# Antibody substitutions against a Clostridium DUF2922 domain-containing protein

Target, a DUF2922 domain-containing protein from Clostridium: MESKVLVMTFKNEQGKKVNVRLGNVKEGLTDAQVANAMDVVLSSNILLTTGGDIAAKEDAQIVTTNTSPFTVK

Starting Fv, with heavy (HC) and light (LC) chains each numbered sequentially: VH: QVQLVQSGAEVKKPGSSVKVSCKASGGTFSNFAISWVRQAPGQGLEWMGGILILLGSTNYAQKFQGRVTITADESTSTAYMELSSLRSEDTAVYYCARTYGNDGKPQLFFSHALGIWGQGTTVTVSS VL: QSALTQPASVSASPGQSITISCTGTSSDVRYLDYASWYQQHPGKAPKLLIFDFSKRPSGVSHRFSGSKSGNTASLTISGLQAEDEADYYCSSLASFQTKVFGTGTKVTVL

Here is the predicted structure of the unmutated complex.
Amino acid sequence: MESKVLVMTFKNEQGKKVNVRLGNVKEGLTDAQVANAMDVVLSSNILLTTGGDIAAKEDAQIVTTNTSPFTVK
Amino acid sequence: QVQLVQSGAEVKKPGSSVKVSCKASGGTFSNFAISWVRQAPGQGLEWMGGILILLGSTNYAQKFQGRVTITADESTSTAYMELSSLRSEDTAVYYCARTYGNDGKPQLFFSHALGIWGQGTTVTVSS
Amino acid sequence: QSALTQPASVSASPGQSITISCTGTSSDVRYLDYASWYQQHPGKAPKLLIFDFSKRPSGVSHRFSGSKSGNTASLTISGLQAEDEADYYCSSLASFQTKVFGTGTKVTVL
Repeated sequence: MESKVLVMTFKNEQGKKVNVRLGNVKEGLTDAQVANAMDVVLSSNILLTTGGDIAAKEDAQIVTTNTSPFTVK
Repeated sequence: QVQLVQSGAEVKKPGSSVKVSCKASGGTFSNFAISWVRQAPGQGLEWMGGILILLGSTNYAQKFQGRVTITADESTSTAYMELSSLRSEDTAVYYCARTYGNDGKPQLFFSHALGIWGQGTTVTVSS
Repeated sequence: QSALTQPASVSASPGQSITISCTGTSSDVRYLDYASWYQQHPGKAPKLLIFDFSKRPSGVSHRFSGSKSGNTASLTISGLQAEDEADYYCSSLASFQTKVFGTGTKVTVL
């Protein structure tokens, strides 16, 4: 089965990378939708990191996983 | 006015599935998150899971992982919750709830409080 | 999933104030920044009273106030009235993208 995870990468106030992962995202996400989502994360105080608040956008990608089971009995 | 209207009561046998709908009116559907919360008779509220409609992303409470599927149809402004492998302890009132907030910004976290609630759907599981 | 602990019941006379506690077992206090409180009368859907631990939605009486300290969020109902007799639930994040409700508190107006 195929699953899609949106991985949004930020830097915190100490310059360390922080990943925010959203599972089961829909098909056809645009750059604008992802950028808007990242802007929402930047304006939020929800994430507490060891290096301070989320401070800057770094990048984003879709990670797709396919699982193909074998019959082994 | 923002309003959530749920589908009607259901009576189900153990081992079957139920799918409850939640139609939203008013506001911009895709800017909000929908959560599903249940309440067994005489018991407290239990968060089951939710959907971040803009991105389609779903998250489920561990207890329901593998049995619950939450979806949304943006063209009809309707969210759905399907619970499979029903047991008698799944007898409860099932609520949908939309996040509190204005239409100006997408809501991308389940941290937002649940501001608008549907009327509830009673699901009874009996043999 | 972690539960938020509330007293099972609280009672007071009309005009008095009560405070309901909501205590988490998590060491991560950021989750209580998003604590919310709900009132539920018998047979009705819950109603939001407090969000972001201390803010009131439009239309909610100023008699309801919220606060937090450490790993405890608190709801205060001042000037208790007969219609305040209901069940009260807190809620917060259980993890980054999941929620949990408190155990619930029945408020009785004597």

Every structure and outcome here is a computational prediction, and none has been confirmed by experiment.

Mutant 1. HC L52M+G56E+T58D + LC Y34S appears detrimental to predicted binding. In CDR-H2, HC M52 and E56 settle against target L22 and K26, but LC S34 cannot keep the tyrosine's contact with target I46. The pose shifts, and target K26 loses its salt bridge to HC E74 and its hydrogen bond to the HC L54 backbone. No single substitution can be blamed.

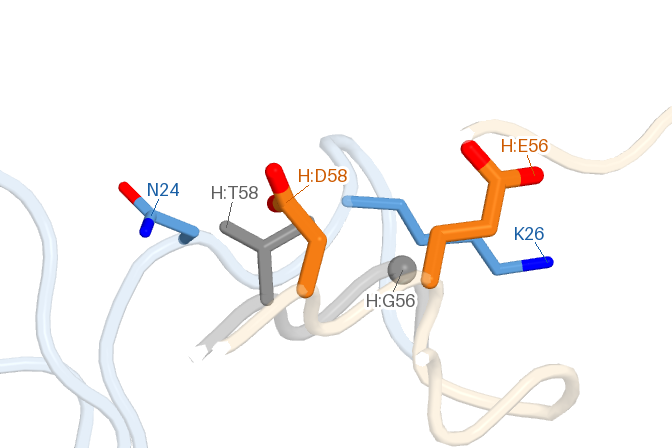
HC G56E+T58D beside target N24 and K26, with old side chains in gray, new ones in orange and target residues in blue. Only one of the repeated predictions is pictured each time, with dashes for its possible hydrogen bonds; the discussion ignores those that don't recur across predictions.

Mutant 2. Predicted binding by LC D28G resembles that of the incumbent, which is still the starting design. The aspartate only grazes target L48, whereas glycine forms a main-chain hydrogen bond with it. Meanwhile LC L93 loses target I46, which may offset the gain. The substitution is not kept.

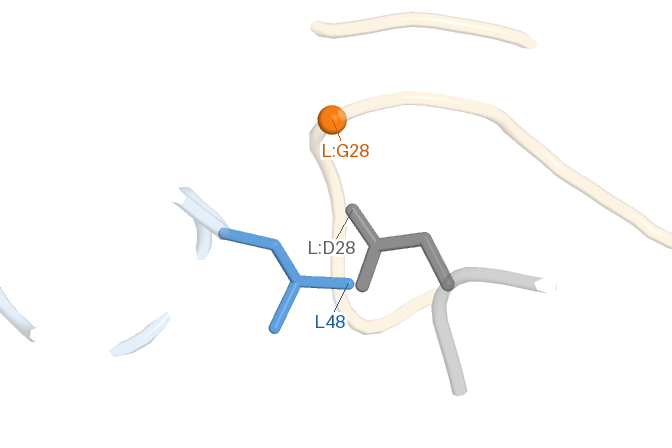
LC D28G beside target L48, with the old binder laid onto the new pose.

Mutant 3. HC G56V makes predicted binding weaker. Glycine lies lightly along the target's N24–K26 loop, and valine adds packing against K26, so the contacts do not explain the decline. This part of CDR-H2 may need the backbone freedom that glycine allows and a branched side chain restricts.

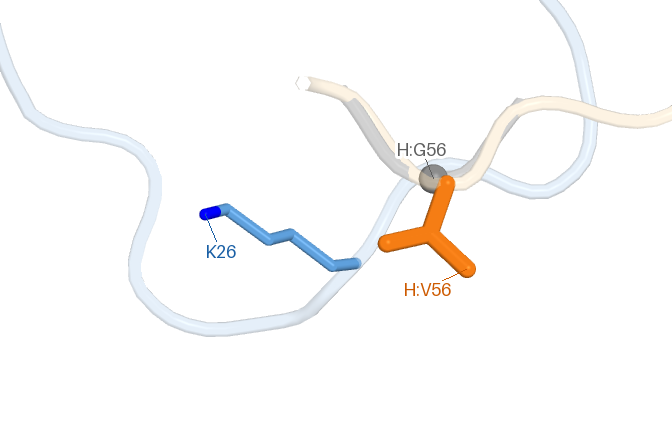
HC G56V beside target K26.

Mutant 4. Introduced into the binder, HC L55Q gives a compromised predicted affinity. The main-chain hydrogen bond with target K26 survives, but the side chain trades target L29 for L22. A polar amide is probably a poorer match than leucine for these hydrophobic neighbors.

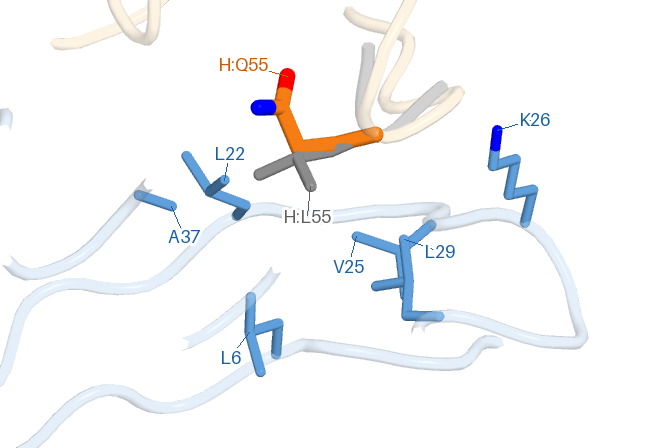
HC L55Q among target L6, L22, V25, K26, L29 and A37.

Mutant 5. HC F109I appears inconsequential for predicted binding. This CDR-H3 phenylalanine rests on target V41 and I46, while isoleucine meets V40 instead. HC L108 also reaches target N36, and LC Y34 hydrogen-bonds to the target S44 backbone. Either hydrophobic side chain seems adequate, and the incumbent stays.

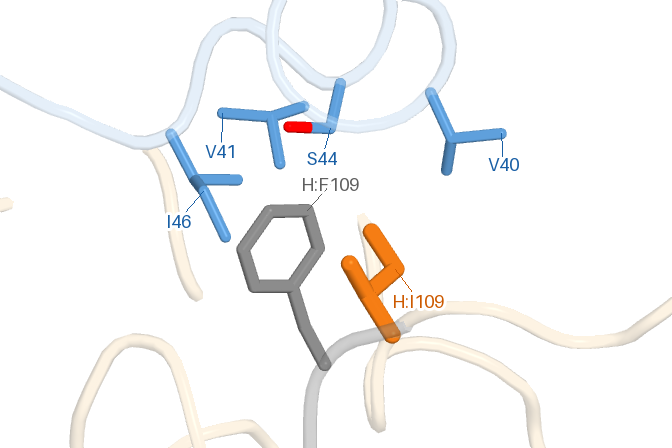
HC F109I near target V40, V41, S44 and I46.

Mutant 6. Modelled binding by HC L54M+L55G+G56W+F109M trails that of the incumbent. The pose shifts, and HC W56 takes over the role of HC L55, bonding to the target K26 backbone and covering target L6, L22, L29 and A37. However, HC M54 and M109 find no stable partner, and the HC E74 salt bridge breaks. These losses may outweigh the tryptophan's packing.

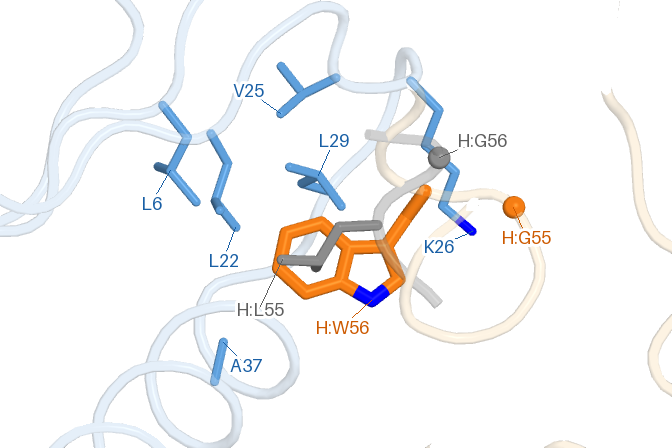
HC L55G+G56W among target L6, L22, V25, K26, L29 and A37.

Mutant 7. LC R30I makes little difference to predicted binding and is not kept. The CDR-L1 arginine leans on target L48, whereas isoleucine makes no lasting contact. LC L93 also loses target I46, while HC T58 gains a backbone hydrogen bond to target N24, perhaps in compensation.

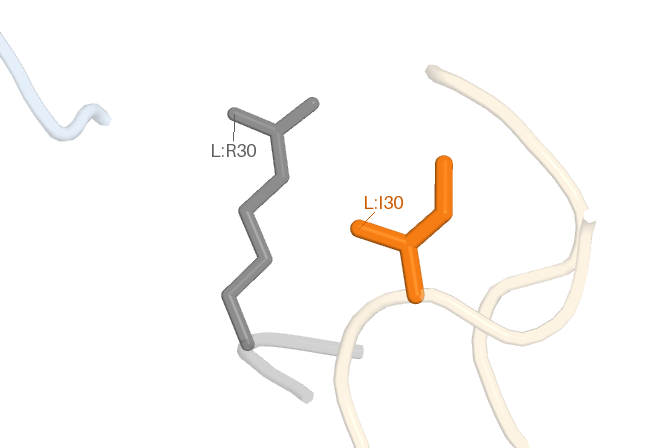
LC R30I, with the old binder laid onto the new pose and no target residue close enough to draw.

Mutant 8. Introducing HC L55D severely compromises predicted affinity. Leucine contacts target L29 and bonds to the target K26 backbone, but the mutant cannot be placed reliably, so its contacts are unknown. Burying a charge among hydrophobic residues is costly, which could explain why aspartate fares even worse than glutamine.

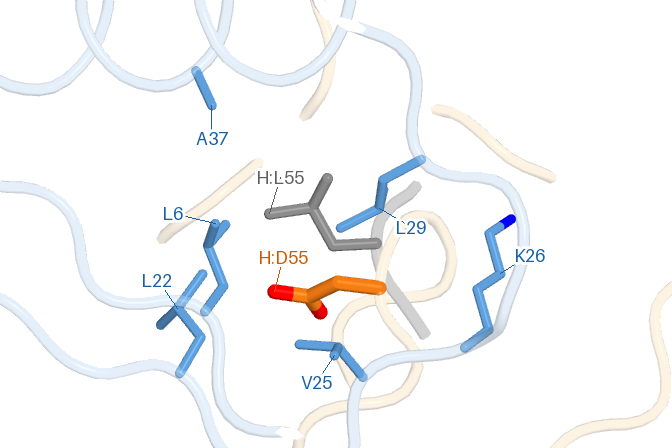
HC L55D with target L6, L22, V25, K26, L29 and A37.

Mutant 9. HC P106S appears neutral for computed binding, and the incumbent stays. Proline sits on N36 and V40 of the target helix, and serine holds neither. New contacts may make up the difference: HC F109 with target V40, LC D28 with target L48, and LC Y34 with the target S44 backbone.

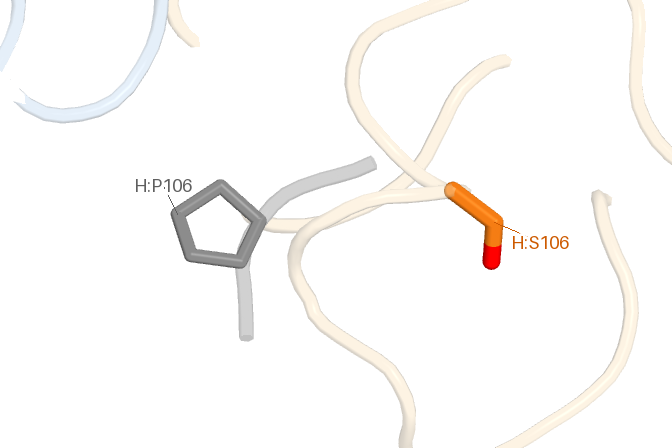
HC P106S, with the old binder laid onto the new pose and no target residue near enough to show.

Mutant 10. Predicted binding by HC S111H surpasses that of the incumbent, which it replaces. Serine only brushes target I46, whereas histidine lies against both I46 and S44 and hydrogen-bonds to S44. Its polar ring plausibly suits this mixed surface at the end of the helix. Elsewhere, HC L54 gains target Q33 and HC L55 gains target L6 and A37, while HC F109 and LC L93 release target I46.

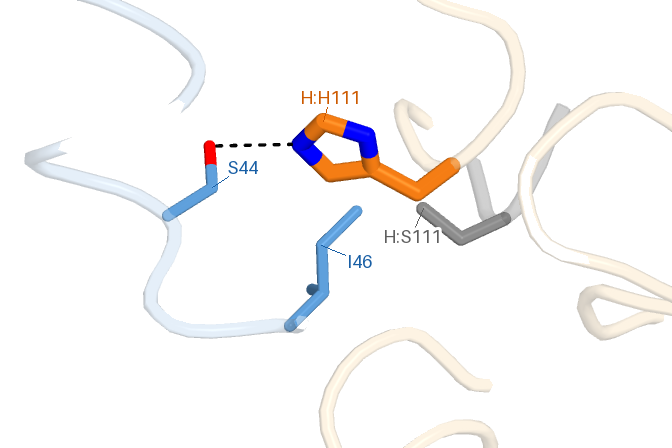
HC S111H beside target S44 and I46.

Mutant 11. HC L54G makes predicted binding stronger and is carried forward. Glycine keeps the backbone hydrogen bond to target K26 but gives up leucine's packing against target Q33. HC L55 also loses target L6 and A37, and HC L108 loses target V40. These losses do not account for the improvement; possibly glycine lets CDR-H2 adopt a less strained shape.

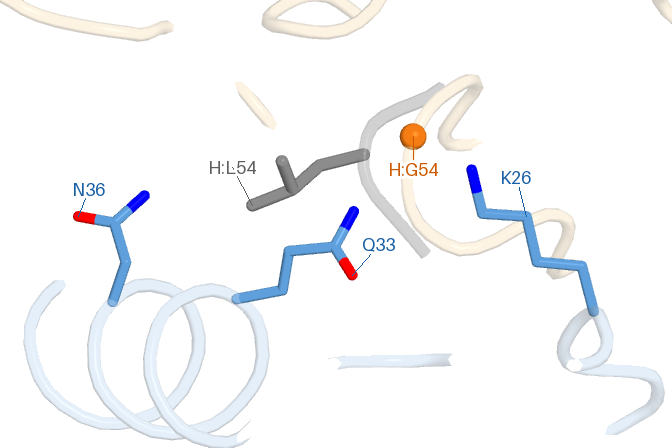
HC L54G near target K26, Q33 and N36.

Mutant 12. Introduced together, HC G54L + LC R30K+L93Y+F96Q give a lower predicted affinity. In this incumbent, LC R30 hydrogen-bonds to the backbone of target N45 and L47 and forms a salt bridge with target D53, and lysine preserves these links. LC Y93 firms up contact with target I46, and HC L54 regains target Q33. LC Q96, however, loses the phenylalanine's hold on target V20, I46 and L47. That loss and the reversal of mutant 11 are likely contributors, though their effects are not separated here.

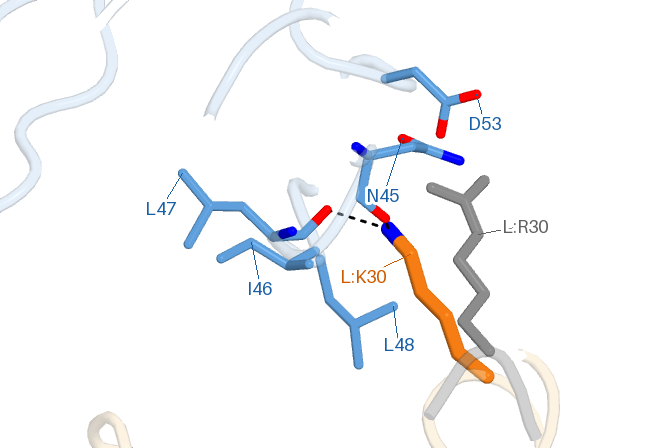
LC R30K near target N45, I46, L47, L48 and D53.

Mutant 13. HC L55Y+L108Y + LC F53G+K99R appears beneficial to predicted binding, and all four substitutions are carried forward. HC Y55 retains leucine's main-chain bond with target K26, adds packing against target L29, Q33 and A37, and hydrogen-bonds to the backbone of the last two. The other three new residues have no persistent target contact. HC P106 and Q107 gain target N36 and V40, respectively, while HC F109 loses target V41 and HC H111 loses its hydrogen bond. HC Y55, offering both a nonpolar face and a hydroxyl, is a plausible contributor, but it is not tested alone.

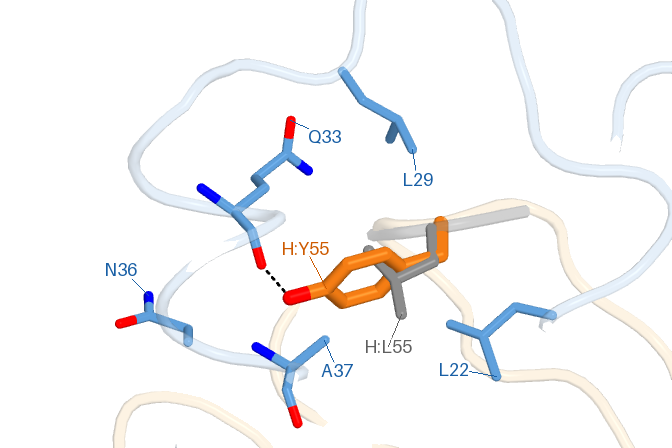
HC L55Y among target L22, L29, Q33, N36 and A37.

Mutant 14. Computed binding by HC F32H resembles that of the incumbent. Neither ring engages the target consistently from this CDR-H1 position, which probably explains the indifference. The substitution is not kept.

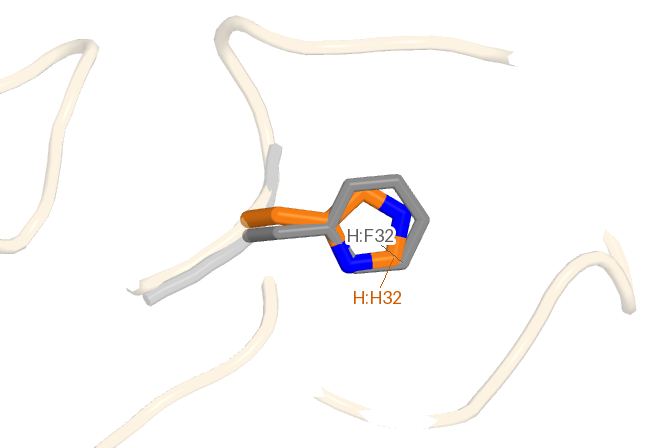
HC F32H, with no target residue close enough to draw.

Mutant 15. HC G54L+Y55L+H111S + LC Q97K makes predicted binding much weaker. The HC substitutions all restore starting residues. HC L55 still touches target L29 and A37 but lacks tyrosine's hydrogen bonds to the helix. HC L54 trades a backbone hydrogen bond with target Q33 for packing, and HC S111 contacts target I46 instead of S44. LC K97 keeps glutamine's bond to the target R21 backbone, so the HC reversions together are the likelier cause.

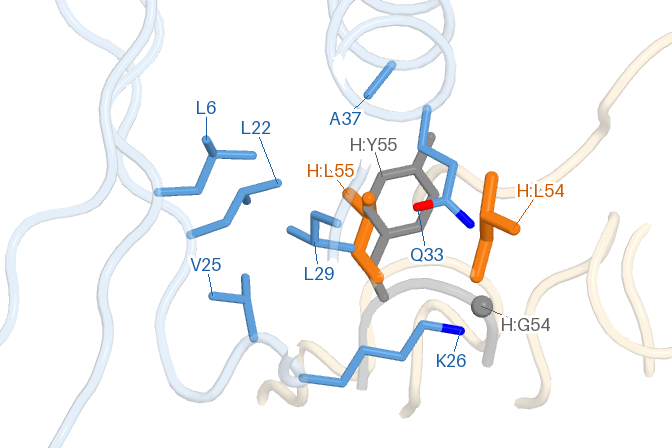
HC G54L+Y55L among target L6, L22, V25, K26, L29, Q33 and A37.

The best design is mutant 13, which carries HC L54G+L55Y+L108Y+S111H + LC F53G+K99R. It is predicted to bind far better than the starting design, with a confidently modelled interface.

Final sequence: VH: QVQLVQSGAEVKKPGSSVKVSCKASGGTFSNFAISWVRQAPGQGLEWMGGILIGYGSTNYAQKFQGRVTITADESTSTAYMELSSLRSEDTAVYYCARTYGNDGKPQYFFHHALGIWGQGTTVTVSS VL: QSALTQPASVSASPGQSITISCTGTSSDVRYLDYASWYQQHPGKAPKLLIFDGSKRPSGVSHRFSGSKSGNTASLTISGLQAEDEADYYCSSLASFQTRVFGTGTKVTVL

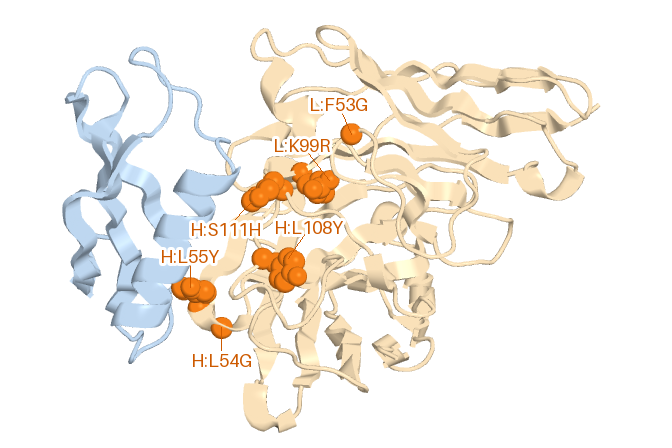
The final complex, with the target in pale blue, the binder in pale orange and side chains that differ from the start as orange spheres.

Against this target, the predictions favor a CDR-H2 whose backbone bonds to target K26, supported by a salt bridge from framework residue HC E74. They prefer glycine at HC 54 and 56. Between these, HC 55 suits a large, mostly nonpolar side chain facing target L29, Q33 and A37, with tyrosine in the best design. Along the target helix, they accept phenylalanine or isoleucine at HC 109 and favor histidine over serine at HC 111, beside target S44.

The favored light chain covers target I46 with LC Y34, L93 and F96, and engages the surrounding loop and target D53 through LC R30. The evidence is softer here: the first three change only in combinations, and the arginine is replaceable in the starting design. The predictions argue against glutamine and especially aspartate at HC 55, against enlarging HC 54 or 56 and, more tentatively, against removing the aromatic rings at LC 34 and 96.